The site on this bacterial DUF433 domain-containing protein poses a mixed chemical problem. Greasy and aromatic side chains sit among several acids, an arginine and a histidine, so a binder has to cover the nonpolar patches while giving the charged groups suitable partners. The binder is a 90-residue minibinder that meets the site mostly through its strands. Every structure and every outcome below is computed, and none has been tested at the bench.

Target sequence: MALVVSDPDILGGEPVFAGTRVPIKNLTDYLEGGDTLDTFLDHFPSVRREQAVAFLEAAREHLAAVAATAAE

Starting binder sequence: SPKPKRIDASELSEEDLELLNIDEDAEITDVNIYKGDGYTWVTIRVDYKGEEYVYEADVYKGKLEEEPDENMPEELRKKLRKLANKLASQ

Folding the sequences together gives this model.
């Protein structure tokens, strides 16, 4: 199961955490606004901590890989 | 484009708080309203007959969609749906 799903029937295709209607953008907005992961999970309880952490780890790993390829 | 907004129950007016008291058997313990880009998210926490429930919904293009919760009594869900629609329209 993918971590993130785009479904035209869910918020017009906005990328959401799999199994929820919650945009991944909401997590990054909360963090950018100075809120904690705990606050985000409290406000969007359909998102499991495991999902949010996995999303953040996947983004880090992807960007690190892109950066390593560019350095070659 | 507008930045996301968040509202908790402590920021509601007395009239808004009366909307939160939708049933004598229900006590609204928290409300969070998040206005994202093109949609509004409403989360309502309620103590109903000694049990805690969480209602979650989004309103997108004027249509409310709920996160499923099979354990929530239907009468409570109907009242929370009406409240969520009113809160999202503000």
């Amino acid at each position: 199961m993918a971590l993130v799903v785009s479904d035209p029937d869910i918020l017009g295709g906005e990328p959401v955490f799999a199994g929820t209607r919650v945009p991944i953008k909401n997590l990054t907005d909360y963090l950018e606004g100075g809120d904690t992961l705990d606050t985000f999970l409290d406000h969007f309880p359909s998102v499991r901590r495991e999902q949010a952490v996995a999303f953040l780890e996947a983004a880090r790993e992807h960007l690190a890989a892109v950066a390593a390829t560019a350095a070659e | 484009s507008p930045k996301p907004k968040r509202i908790d129950a402590s920021e509601l007016s007395e009239e808004d708080l009366e909307l939160l008291n939708i049933d004598e058997d229900a006590e609204i313990t928290d409300v969070n309203i998040y206005k994202g880009d093109g949609y509004t998210w409403v989360t309502i926490r309620v103590d109903y007959k000694g049990e805690e429930y969480v209602y979650e919904a989004d309103v997108y293009k004027g249509k409310l969609e709920e996160e499923p919760d099979e354990n929530m009594p239907e009468e409570l869900r109907k009242k929370l749906r009406k409240l969520a629609n009113k809160l999202a329209s503000q």

In the starting model, the binder's Y34 lies against the target's N26, Y30 and F44 and hydrogen-bonds to D29. Nearby, binder Y39 covers L11 and P23 and hydrogen-bonds to N26, while W41 covers R21, V22 and F44. Charge pairing comes from binder R6 with target D35, binder R45 with target D42, and binder D58 with target R21. Binder E56 and E67 reach S46 and R21, and N32 hydrogen-bonds to H43. This design is the first baseline.

### Y39→L

This variant makes one swap, Y39→L, in a binder loop. Predicted binding is reduced, and the baseline stays as it was. Y39 rests on the target's L11 and P23 and hydrogen-bonds to N26; L39 keeps only the contact with L11. Leucine is nonpolar but has neither a ring nor a polar group, which probably explains the loss of reach toward P23 and N26.

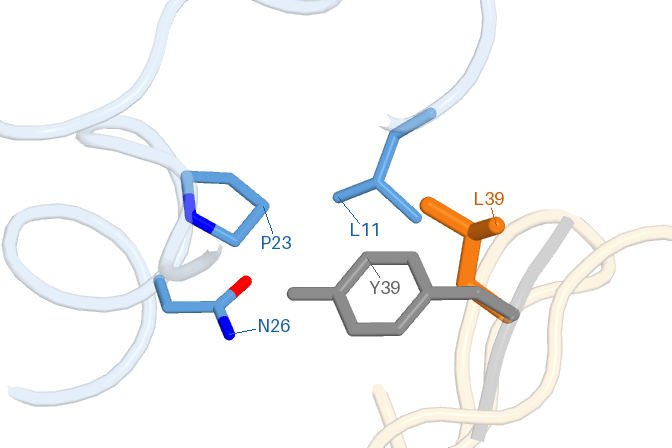
Close-up of Y39→L, with the old side chain in gray, the new one in orange and target residues L11, P23 and N26 in blue. Only one of the repeated predictions is pictured each time, with dashes for its possible hydrogen bonds; the text goes by what most predictions agree on, which may be fewer bonds.

### N32→V + W41→N

Two swaps on neighboring strands are made together: N32→V and W41→N. The pair is expected to be a stronger binder, and it becomes the new baseline. N32 both touches the target's H43 and hydrogen-bonds to it; V32 keeps the touch without the hydrogen bond. W41 covers R21, V22 and F44, whereas N41 stays against F44 and gains a hydrogen bond to N26. Binder R6 also shifts its salt bridge from D35 to D42 and adds a hydrogen bond to H43. A smaller polar side chain may suit the surroundings of N26 better than a bulky indole, but the two swaps are never separated, so neither can claim the gain.

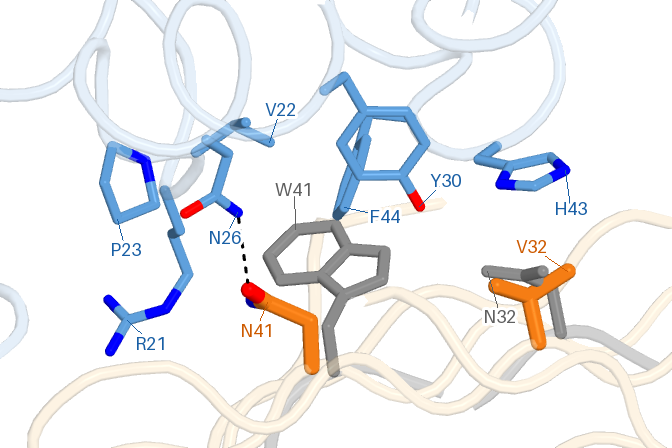
Close-up of N32→V and W41→N beside target residues N26, H43, F44, R21 and V22.

### D58→E

The swap D58→E lengthens an acid on strand 4 while keeping its charge. The modelled interaction gets much weaker, so the baseline is kept. D58 touches the target's L11 and forms a salt bridge with R21. E58 still lies against R21, but the salt bridge is gone, and so is the contact with L11. Binder Y39 also loses L11, E65 loses R21, and E67 loses its hydrogen bond to S46. The extra length of glutamate probably fits this spot poorly, since the charge itself has not changed.

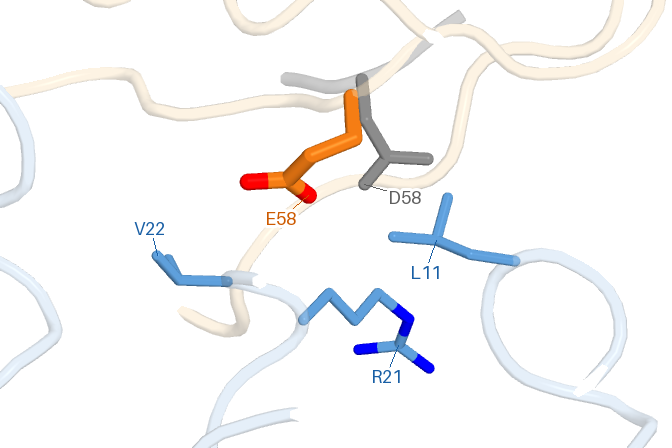
Close-up of D58→E near target residues R21, L11 and V22.

### E65→R + E66→Q

Two adjacent swaps on strand 5 are combined here: E65→R and E66→Q. The variant is predicted to bind more weakly, and the baseline does not move. E65 lies against the target's R21, an acid beside a base. R65 occupies the same place but sets one positive charge against another. E66 grazes R21 at most, and Q66 has no lasting contact. Elsewhere, binder D58 loses L11 and E67 loses its hydrogen bond to S46. Charge repulsion at R21 is the likeliest reason, though the pair leaves each swap's share open.

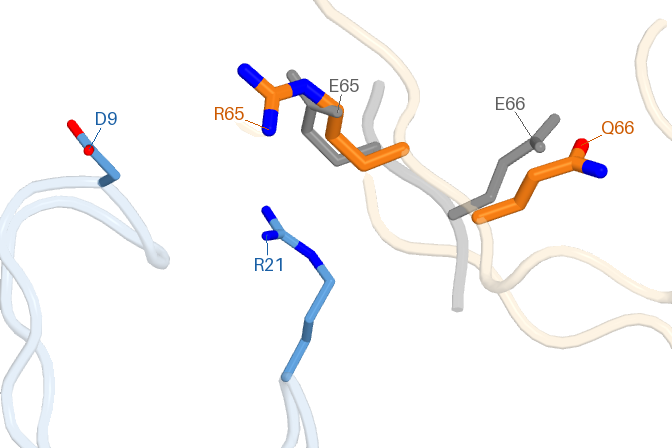
Close-up of E65→R and E66→Q, with target residues R21 and D9 drawn.

### Y39→K + R45→H

This variant joins a loop swap, Y39→K, to a strand 3 swap, R45→H. Predicted binding is much reduced, and the baseline carries on unchanged. Y39 covers L11 and P23 and hydrogen-bonds to N26, and R45 holds the target's D42 by a salt bridge and a hydrogen bond to its backbone. For the variant, the model gives no trustworthy placement, so its new contacts cannot be read. Losing the aromatic ring at 39 may well hurt, but the two swaps cannot be told apart.

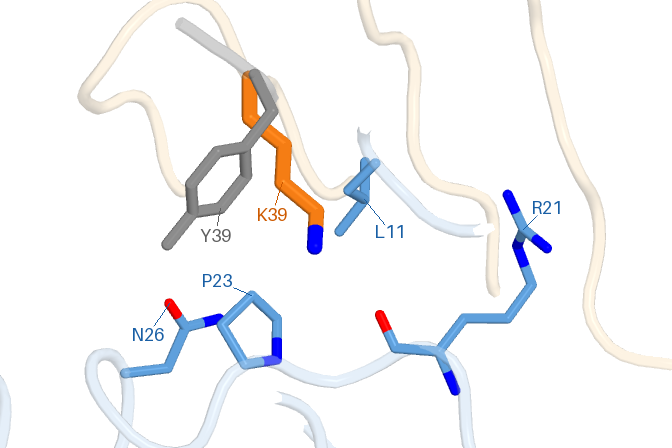
Close-up of Y39→K laid onto the earlier design's pose, near target residues L11, P23, N26 and R21.

### S1→G + V54→T

The swaps are S1→G at the binder's first residue and V54→T on strand 4. Predicted binding is essentially unchanged, and the baseline is retained. S1 comes only loosely near the target's D29 and E32, and G1 keeps just a faint approach to D29. V54 sits against P45, a contact that thins out with T54. Binder R6 also loses its hydrogen bond to H43. These contacts seem to contribute little in this model.

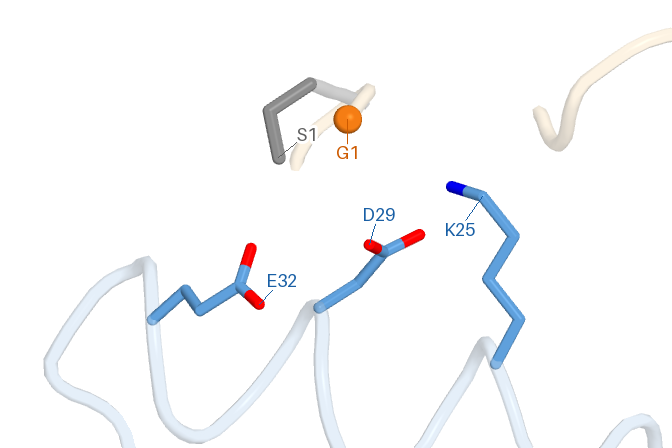
Close-up of S1→G near target residues D29, E32 and K25.

### A9→E

One loop residue changes, A9→E, adding a negative charge. The prediction is flat, with no meaningful difference from the baseline, which remains in place. Neither A9 nor E9 has a lasting contact with the target, so a neutral result is unsurprising.

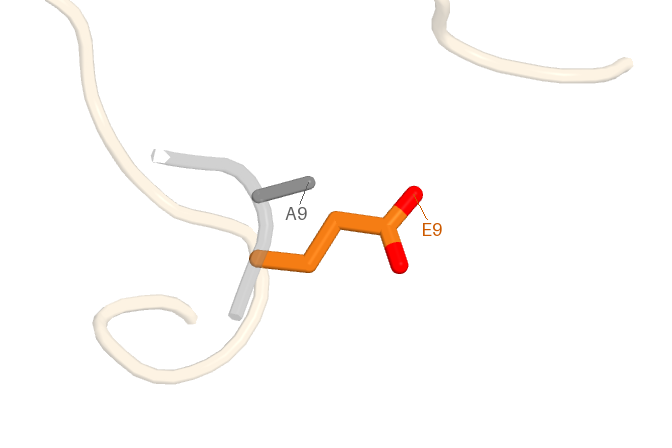
Close-up of A9→E, where no target residue is near enough to be drawn.

### Y34→D

The swap Y34→D replaces a large aromatic side chain on strand 2 with a small acid. It is expected to hurt badly, and the baseline is not replaced. Y34 lies against the target's N26, D29, Y30 and F44 and hydrogen-bonds to D29. With D34 the binder is no longer placed with confidence, so no replacement contacts can be described. An acid offers little to Y30 and F44 and would bring a second negative charge toward D29, a plausible cause of the drop.

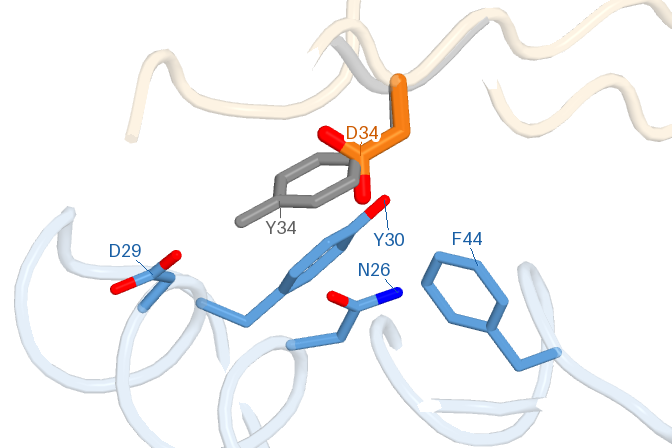
Close-up of Y34→D laid onto the earlier design's pose, near target residues N26, D29, Y30 and F44.

### R6→T

On strand 1, R6→T trades a long positive side chain for a short neutral one. Predicted binding holds level, and the baseline stands. R6 forms a salt bridge with the target's D42 and a hydrogen bond to H43, while T6 makes only a marginal approach to H43. The salt bridge therefore appears to add little net benefit, perhaps because binder R45 already pairs with D42.

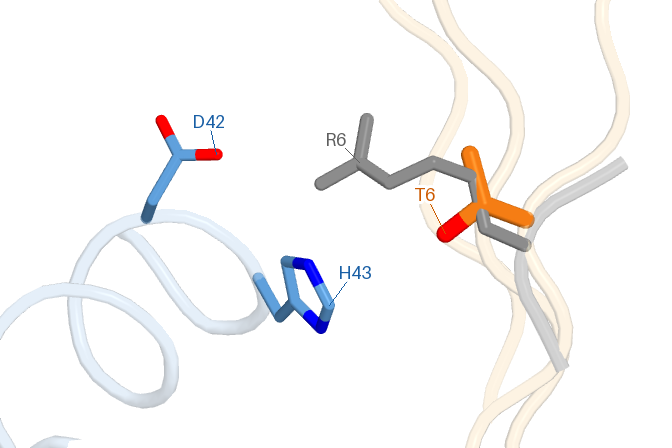
Close-up of R6→T near target residues D42 and H43.

### V54→G + E65→R

Two swaps are paired, V54→G on strand 4 and E65→R on strand 5. This is predicted to bind far more weakly, leaving the baseline as before. V54 rests on the target's P45, and G54 has no lasting contact. R65 stays beside R21, but with matching rather than opposite charge, and binder E67 loses its hydrogen bond to S46. Like charges at R21 offer a reasonable partial explanation; how much the glycine adds is unresolved.

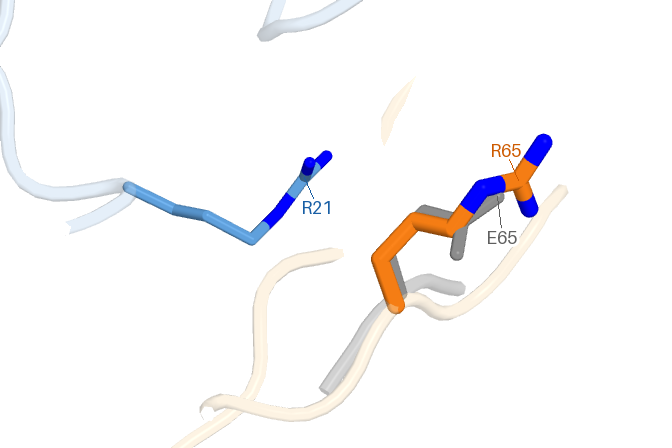
Close-up of E65→R beside target residue R21.

### Y34→R

Position 34 is changed again, this time by Y34→R. The modelled interaction becomes much weaker, and the baseline holds. Y34 has the same aromatic surroundings and D29 hydrogen bond as before, but R34 leaves the model without a dependable pose. Arginine could in principle pair with D29, so an opposite charge alone evidently does not make up for the missing ring.

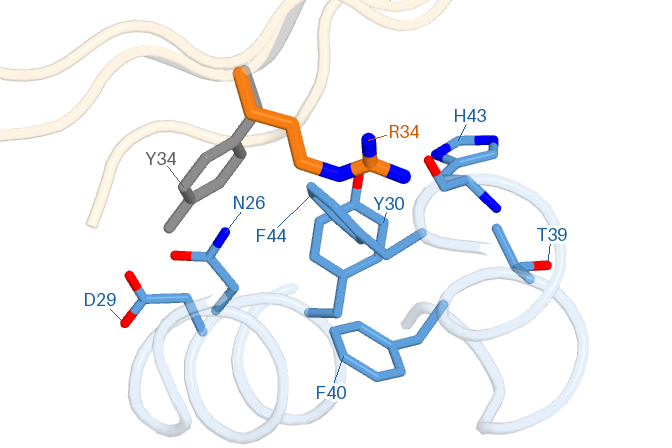
Close-up of Y34→R laid onto the earlier design's pose, near target residues N26, D29, Y30 and F44.

### R45→K + D58→E

The two swaps, R45→K and D58→E, each preserve charge. Predicted binding falls sharply, and the baseline is carried forward untouched. K45 keeps the salt bridge with the target's D42 but not R45's hydrogen bond to the D42 backbone. E58 touches L11 and R21 without D58's salt bridge to R21, which binder E65 now forms instead. Binder Y39 loses L11, E56 loses its packing on S46, and E67 loses its hydrogen bond to S46. The longer acid at 58 is probably a major part of the problem, as D58→E alone is also strongly unfavorable; the lysine's share is unknown.

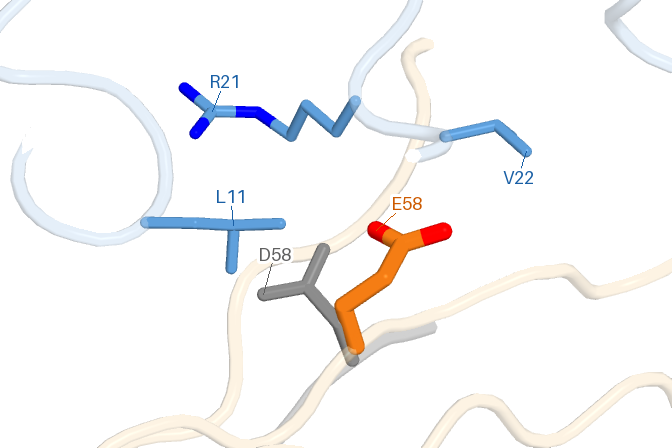
Close-up of D58→E near target residues L11, R21 and V22.

### Y34→F

The swap Y34→F removes only the hydroxyl group from the tyrosine. The variant is predicted to bind more tightly and becomes the new baseline. F34 keeps all of Y34's packing, against the target's N26, D29, Y30 and F44, and gives up the hydrogen bond to D29. The likely reading is that the ring does the useful work here, and that burying the polar hydroxyl costs more than its hydrogen bond returns.

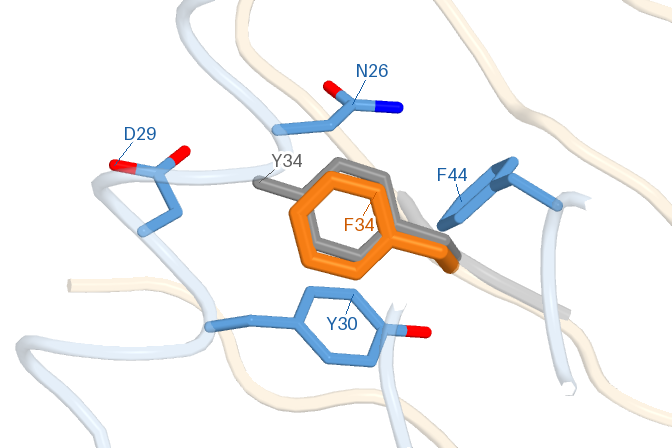
Close-up of Y34→F among target residues N26, D29, Y30 and F44.

### D30→K + E65→Y

A charge reversal on strand 2, D30→K, is combined with E65→Y on strand 5. Predicted binding is reduced, so F34 stays in an otherwise unaltered baseline. D30 sits near the target's D42 with the same charge, and K30 turns that into a salt bridge. Y65 still touches R21, but without glutamate's negative charge. Binder T43 gains H43 and Y60 gains a hydrogen bond to the G12 backbone, while K3 loses G33, P4 loses H43, and R6 loses its hydrogen bond to H43. Loss of the acid beside R21 may outweigh the new salt bridge, although the pair does not prove it.

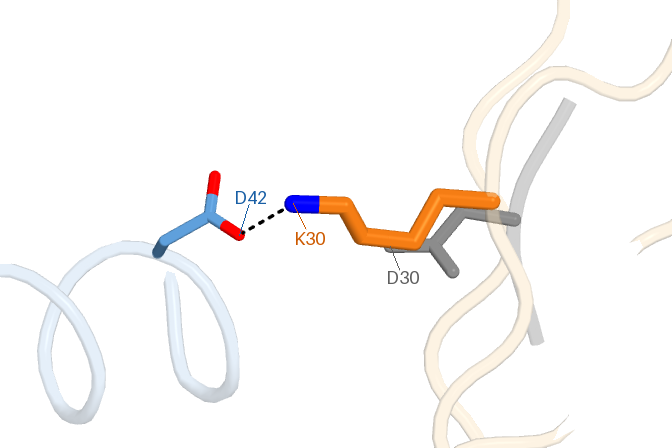
Close-up of D30→K beside target residue D42.

### I7→N + E65→Y

Here I7→N, on strand 1, accompanies E65→Y. The variant is expected to be a weaker binder, and the baseline is unaltered. Neither I7 nor N7 has a lasting contact with the target. Y65 again lies against R21 without an opposing charge. Binder R45 gains packing on D42 and Y60 a hydrogen bond to the G12 backbone, but P2 loses D29, P4 loses H43 and D58 loses L11. The missing charge at 65 could contribute, as could an indirect effect of placing a polar side chain at 7.

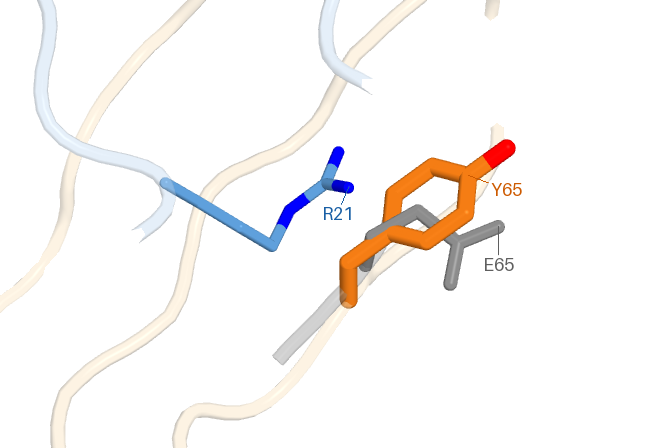
Close-up of E65→Y beside target residue R21.

### A9→E + E65→Y

The loop swap A9→E returns, now together with E65→Y. Predicted binding is again reduced, and the baseline persists. Position 9 still has no lasting target contact, and Y65 still touches R21. Binder T43 gains P45, while P2 loses D29 and K3 loses both its packing on G33 and its hydrogen bond to the G33 backbone. Because A9→E alone is neutral in the earlier baseline, the tyrosine at 65, which lacks an acid's charge, is the more likely source of the loss.

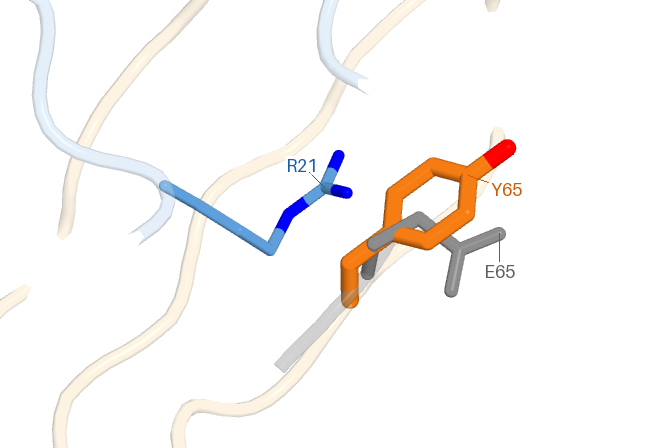
Close-up of E65→Y, viewed with target residue R21.

### R81→K

The swap R81→K exchanges one positive side chain for another on helix 2. It neither helps nor hurts in the prediction, and the baseline remains. Neither side chain has a lasting contact with the target, which fits the flat result.

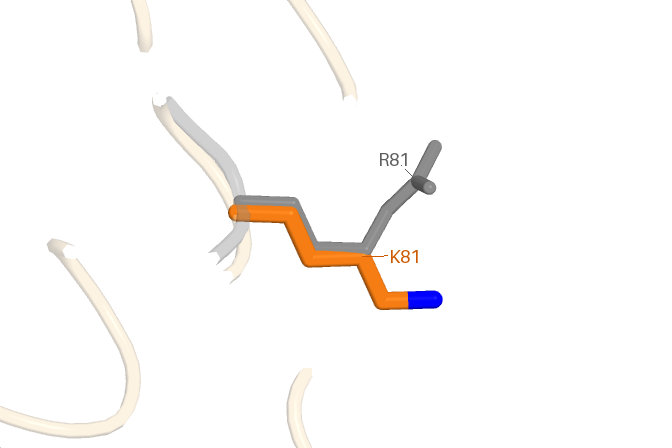
Close-up of R81→K, with no target residue near enough to be drawn.

### F34→M

The last swap, F34→M, keeps a nonpolar side chain but removes the ring. The modelled interaction gets much weaker, and the baseline is final. M34 still touches the target's N26, D29 and Y30 but loses F44. Binder R6 gains packing on H43 and Y39 gains E14, while P2 loses D29, P4 loses H43 and R6 loses its hydrogen bond to H43. Nonpolar character alone seems insufficient; a flat aromatic ring probably suits Y30 and F44 better.

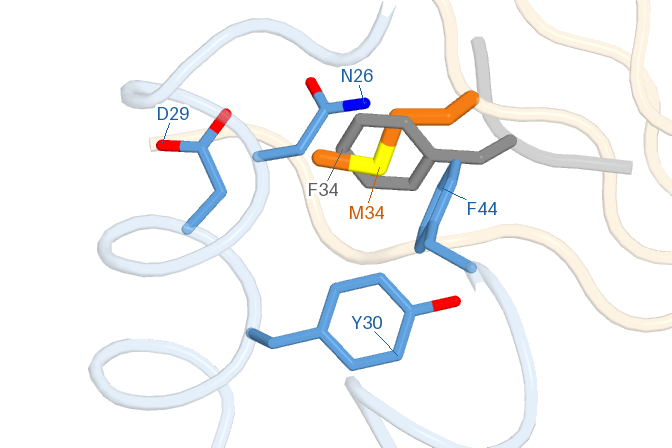
Close-up of F34→M near target residues F44, Y30, N26 and D29.

### The final design

The best design is the start plus N32→V, W41→N and Y34→F. It is predicted to bind far more tightly than the start, with a confidently modelled interface.

Final binder sequence: SPKPKRIDASELSEEDLELLNIDEDAEITDVVIFKGDGYTNVTIRVDYKGEEYVYEADVYKGKLEEEPDENMPEELRKKLRKLANKLASQ

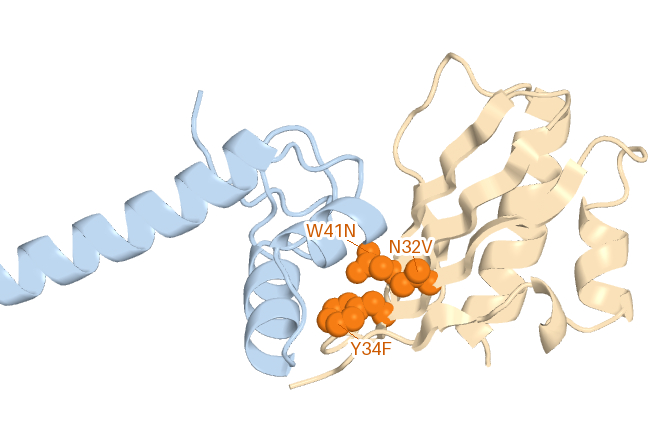
The whole final complex, with the target in pale blue, the binder in pale orange and the side chains that differ from the start as orange spheres.

### What this target wants from a binder

The predictions favor an aromatic, nonpolar side chain at binder position 34, set among the target's N26, D29, Y30 and F44. Phenylalanine is preferred to tyrosine, while aspartate, arginine and methionine all do much worse. At position 39, tyrosine is favored for covering L11 and P23 and hydrogen-bonding to N26; leucine is poorer, and lysine is tested only alongside another swap.

Near the target's R21, the predictions favor acids of the right length. Position 58 wants aspartate, not glutamate. Position 65 appears to want glutamate, since arginine and tyrosine appear only in weaker variants, though always with a partner swap. Arginine at 45 pairs with D42 and is best kept, although its replacements are never tested alone. Valine at 32 and asparagine at 41 are favored as a pair, with their separate effects unknown.

Other positions look more tolerant. R6 can become threonine without a predicted cost despite its salt bridge, and positions 9 and 81, away from the target, accept the single swaps tried. The main things to avoid are a charge in the aromatic pocket around position 34, a positive side chain facing R21, and the assumption that an added hydrogen bond or salt bridge must improve binding.